# Substitutions in a minibinder for the positive regulator of CheA protein activity

The target is the positive regulator of CheA protein activity from Myxococcota.

Target sequence: MSVAREVRRRGSDRDKNLVGFLIGDVHYAIDIQRVKEIIRPLPLVSLPHPPPAVVGVADHRGEVVPVLDVRRRFGLPASTESRRTKWLLVTLPGRTVGLIVDAVSEVFAAGEEDQRAVPAIGMGDQARGIVAVFGHRGTLVFVLDVDRIGAAAELVDVEAAFEMRGRA

Starting binder sequence: SILEKIKNAKADTSEEYDALFLEILKQENSKEFKKNVREIIKVMEKGSEEIKELAYKLKELEKKGKLNKEEVLKEFIDAI

All structures and binding outcomes described here come from prediction rather than experiment.

## Design 1: I80→T

With I80→T, binding is predicted to hold steady against the starting design. The binder's last residue, I80, lies in a loop against target I38, I39, R40 and K86. The smaller, more polar threonine keeps only the packing with K86 but makes a backbone hydrogen bond to R40, which may offset the loss. Elsewhere, the salt bridge between binder E15 and target R61 disappears. The starting design remains the best so far.

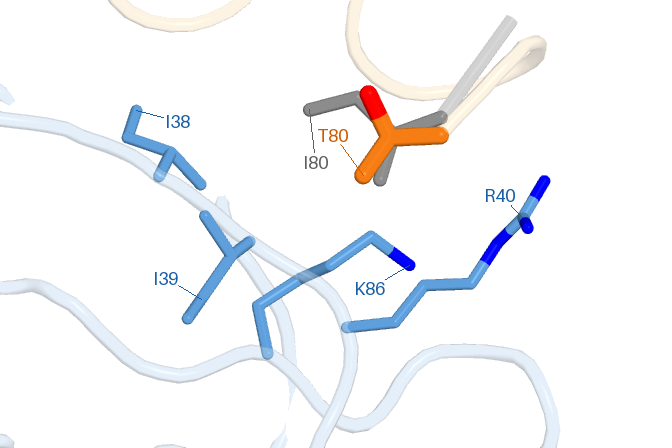
I80→T beside target I38, I39, R40 and K86, with the old side chain in gray, the new one in orange and target residues in blue. Dashes in these pictures mark polar contacts in a single prediction; the description keeps to bonds found in a majority of the models.

## Design 2: E15→Y

The prediction marks E15→Y as probably indistinguishable from the best design so far. In binder helix 2, E15 forms a salt bridge and a backbone hydrogen bond with R61, in a target loop. Tyrosine keeps the backbone bond and exchanges the charge pair for packing and further hydrogen bonding with R61. Binder E28 also gains a salt bridge to target R14, while binder I80 loses its packing with target R40. The exchanges appear to balance, and E15 stays.

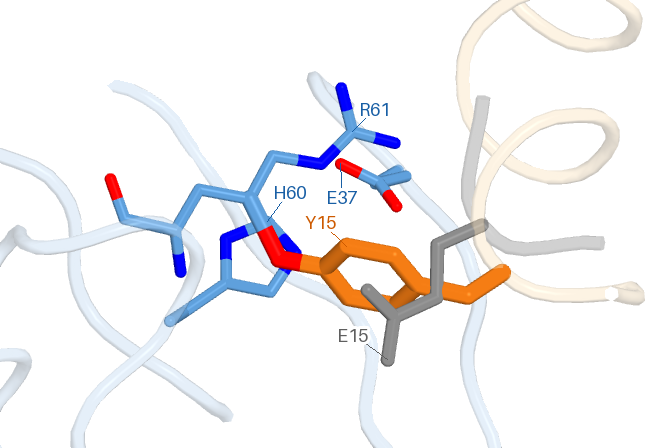
E15→Y with target E37, H60 and R61.

## Design 3: L73→F

The L73→F variant's predicted affinity rises far above that of the best design so far. From binder helix 5, leucine reaches target strand residues E106 and V107. Phenylalanine holds these and extends to target I38 and V104. Its larger, flat ring probably covers this mostly nonpolar surface more completely, outweighing the loss of binder E15's salt bridge to target R61 and of binder I80's packing with target R40. F73 is carried forward.

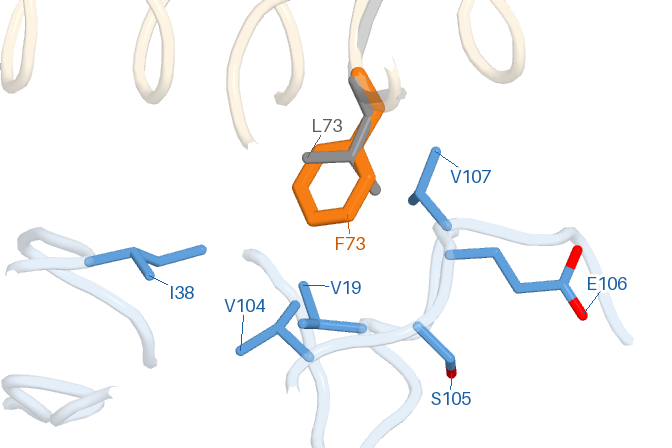
L73→F among target V19, I38, V104, E106 and V107.

## Design 4: A19→G

With A19→G, modelled binding is about the same as in the best design so far, which now contains F73. Alanine in binder helix 2 only grazes target K36 and E37, and glycine retains a faint contact with E37. The methyl group seems to contribute little here, and the substitution is not kept.

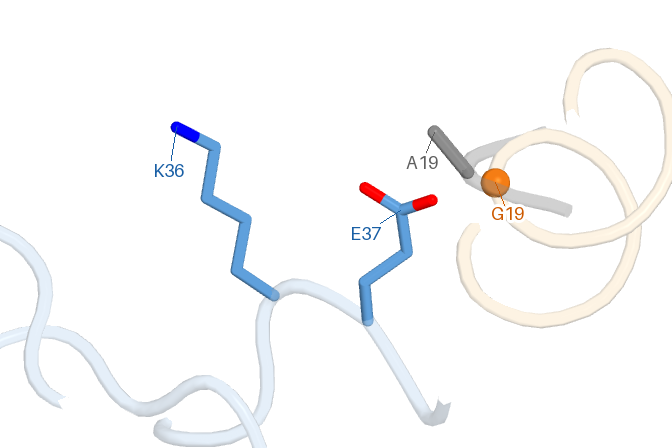
A19→G next to target K36 and E37.

## Design 5: A79→Q

A79→Q is predicted to bind about as tightly as the best design so far. Neither alanine nor glutamine at this position in binder helix 5 makes a lasting contact with the target, so the added amide presumably has no partner across the interface. A79 stays.

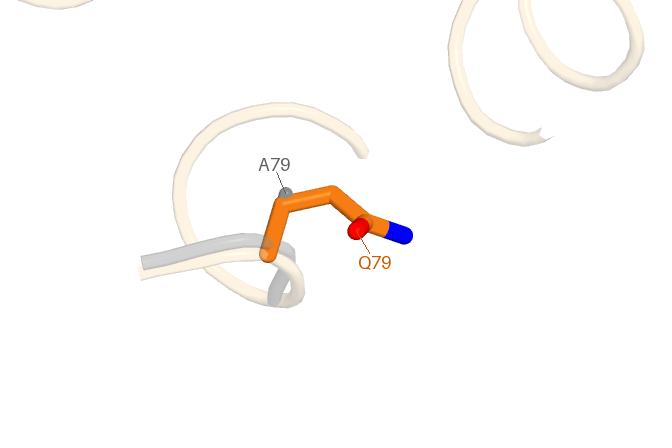
A79→Q, with no target residue near enough to be drawn.

## Design 6: K69→R

The K69→R variant's expected affinity stays level with the best design so far. Lysine in binder helix 5 rests against target N17, and arginine, with the same charge, also reaches target V107. Binder D18 moves away from the like-charged target E37, but binder K74 approaches the like-charged target R137, so one repulsion may simply replace another. K69 is retained.

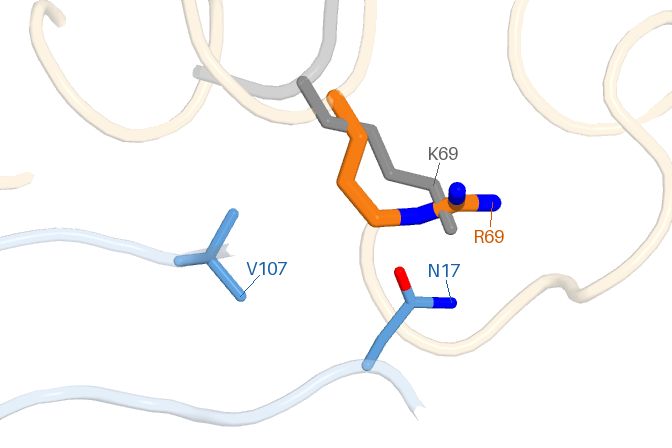
K69→R with target N17 and V107.

## Design 7: K26→W

With K26→W, binding is predicted to deteriorate sharply from the best design so far. K26, in binder helix 2, lies along target I32 and Q33, makes a backbone hydrogen bond to Q33, and bonds to the backbone of target V35. The tryptophan variant cannot be placed reliably on the target, so its contacts are unknown. A bulky, rigid ring probably cannot reproduce lysine's combination of a slender stem and a hydrogen-bonding tip. K26 stays.

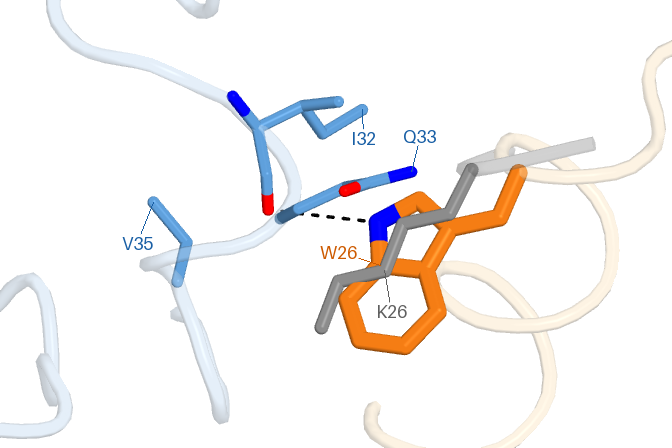
K26→W near target I32, Q33 and V35.

## Design 8: I80→D

The prediction marks I80→D as probably looser than the best design so far. In that design, binder I80 touches target I38, I39 and K86 and has a backbone hydrogen bond to target R40. Aspartate only brushes R40 and K86, despite their opposite charge, and binder I77 loses contact with target I38. Since threonine is tolerated in design 1, the likely problem is a charged, strongly hydrated group that preserves neither the packing nor the hydrogen bond. I80 is retained.

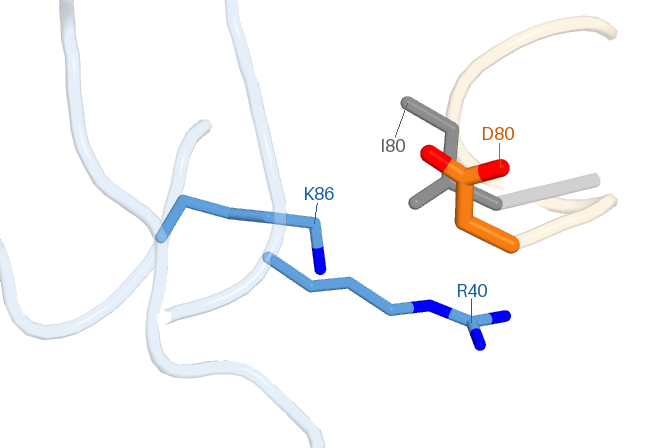
I80→D beside target R40 and K86, with the old binder laid onto the new pose.

## Design 9: E28→N

The E28→N variant's computed affinity remains level with the best design so far. From a binder loop, glutamate skims target D13, whereas asparagine skims target D15 and N17. Both contacts are marginal, which may explain why removing a negative charge near acidic residues brings no benefit. E28 stays.

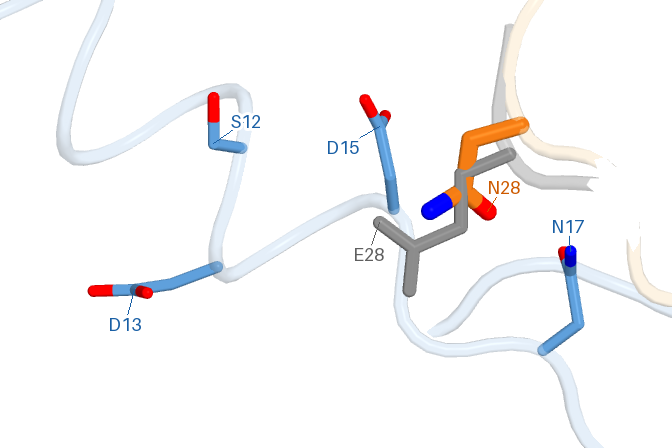
E28→N with target S12, D13, D15 and N17.

## Design 10: E15→Q

With E15→Q, predicted binding holds steady against the best design so far. Binder E15 already lacks its salt bridge in this background, leaving a backbone hydrogen bond to target R61 that glutamine also makes. Together with the tyrosine variant, this suggests that the contact with R61 does not need a negative charge. The substitution is not kept.

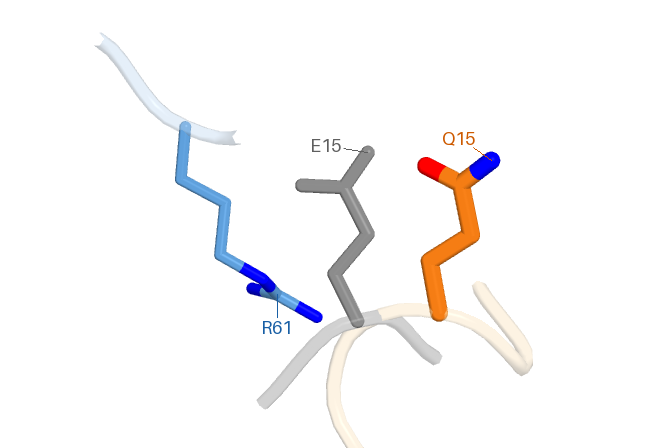
E15→Q beside target R61.

## Design 11: L22→I

L22→I is predicted to bind more tightly than the best design so far. Leucine in binder helix 2 meets target I32, V35, E37 and I38, while isoleucine meets V35, K36 and I38. The side chains are equal in size, but isoleucine branches closer to the backbone, a shape that may sit better against this target strand. The contacts alone do not explain the gain. I22 is carried forward with F73.

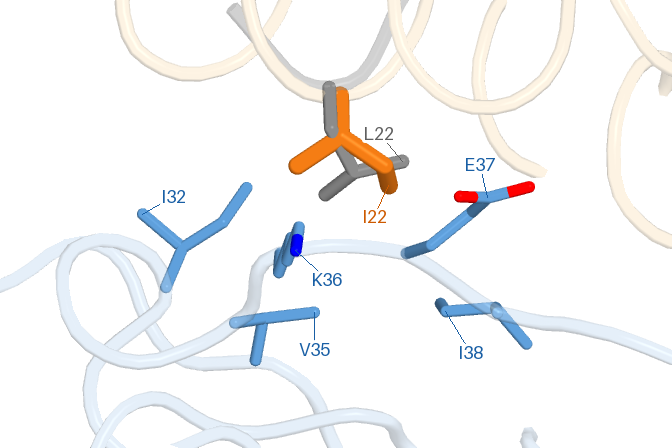
L22→I among target I32, V35, K36, E37 and I38.

## Design 12: D18→L

The D18→L variant's predicted affinity rises above that of the best design so far. Aspartate in binder helix 2 presses against target E37, bringing negative charges together. Leucine removes that pairing and contacts target I38 instead, so the gain plausibly combines relief of repulsion with burial of nonpolar surface.

Neighbouring contacts also change. Binder E15 gives up its backbone hydrogen bond to target R61, settles against target I39 and bonds to the backbone of target R40. Binder E16 now touches R61, and binder I22 leaves target K36. L18 is carried forward with I22 and F73.

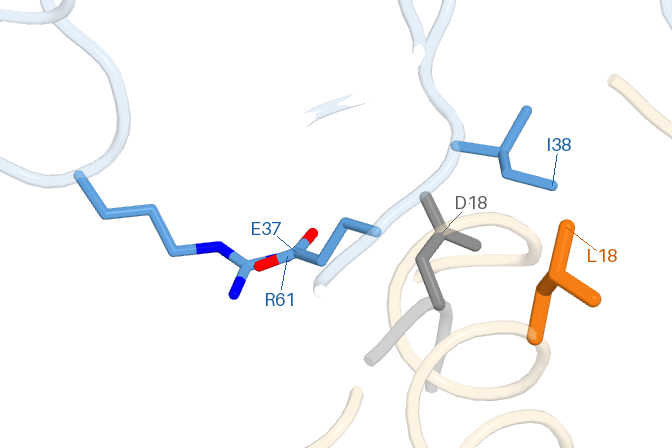
D18→L with target E37, I38 and R61.

## Design 13: F73→R

With F73→R, modelled binding deteriorates greatly from the best design so far. Binder F73 covers target I38, V104, E106 and V107, whereas the arginine variant yields no dependable bound arrangement. Although E106 offers an opposite charge, the rest of this patch is hydrocarbon. Leucine, phenylalanine and arginine together suggest a site that rewards nonpolar coverage and penalizes a buried charge. F73 stays.

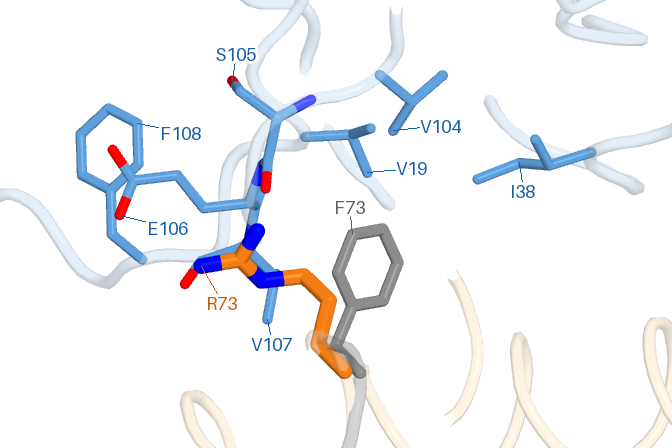
F73→R near target I38, V104, E106 and V107, with the variant laid onto the earlier design's pose.

## Design 14: I22→K

The prediction marks I22→K as probably far looser than the best design so far. With L18 present, binder I22 contacts target I32, E37 and I38. Lysine keeps I32 and makes backbone hydrogen bonds with target Q33 and V35, and the binder shifts on the target.

In the new pose, binder L25, F73 and I80 gain packing with target N17, V19 and I39, respectively. However, binder E15 loses its packing with target I39 and its bond to the R40 backbone, and binder E16 no longer rests on target R61. The added contacts apparently cannot make up for a well-seated hydrophobic side chain. I22 is retained.

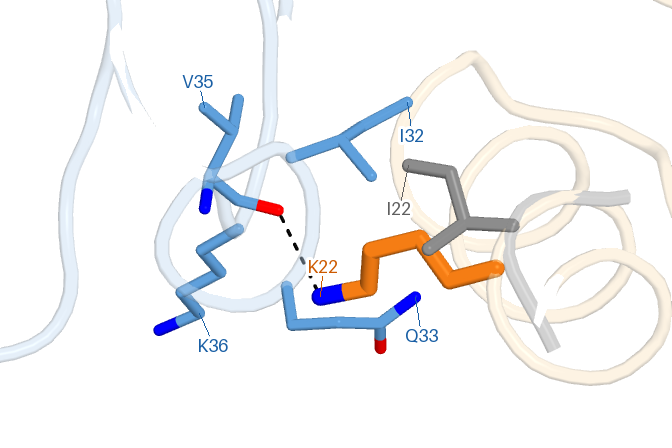
I22→K beside target I32, Q33, V35 and K36, with the old binder laid onto the new pose.

## Design 15: I22→V

The I22→V variant's predicted affinity sinks far below that of the best design so far. Valine branches like isoleucine but is one carbon smaller. It touches target V35, K36 and E37 and no longer reaches target I32 or I38. Binder E16 loses its packing and salt bridge with target R61, and binder L25 loses its backbone hydrogen bond to target N17, although binder I80 gains one to target R40. Position 22 thus seems to need reach as well as nonpolar character. I22 stays.

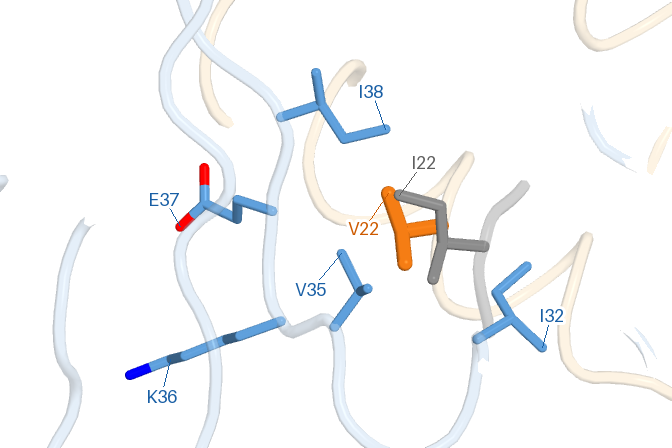
I22→V among target I32, V35, K36, E37 and I38.

## The D18→L/L22→I/L73→F binder

The best design overall is design 12, which carries D18→L/L22→I/L73→F. It is predicted to bind far better than the starting design, and its interface is modelled with confidence.

Final binder sequence: SILEKIKNAKADTSEEYLALFIEILKQENSKEFKKNVREIIKVMEKGSEEIKELAYKLKELEKKGKLNKEEVFKEFIDAI

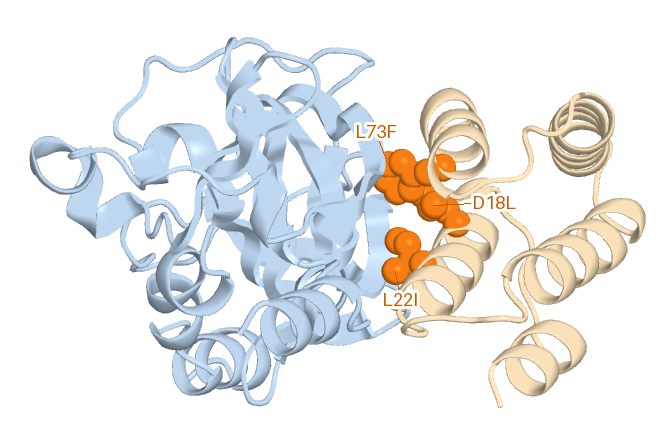
The whole final complex, with the target in pale blue, the binder in pale orange and the side chains of D18→L/L22→I/L73→F as orange spheres.

The predictions favor a binder whose helices 2 and 5 cover the nonpolar surface formed by target I32, I38, V104 and V107. Target I38 is central, meeting binder L18, I22, F73, I77 and I80. Among the binder side chains compared, the preferred ones are an aromatic ring at 73, isoleucine at 22 and a nonpolar leucine at 18.

Around this core, binder K26 hydrogen bonds to target Q33 and V35, and binder L25 lies against target I32 and V107. Binder E15 and E16 form salt bridges with target R40 and R61, respectively, though neither bridge is tested on its own. The substitutions tried at binder positions 15, 19, 28, 69 and 79 make little predicted difference.

The predictions disfavor positively charged side chains at binder positions 22 and 73, aspartate at 18 or 80, a side chain as short as valine at 22, and a bulky ring in place of the slender lysine at 26.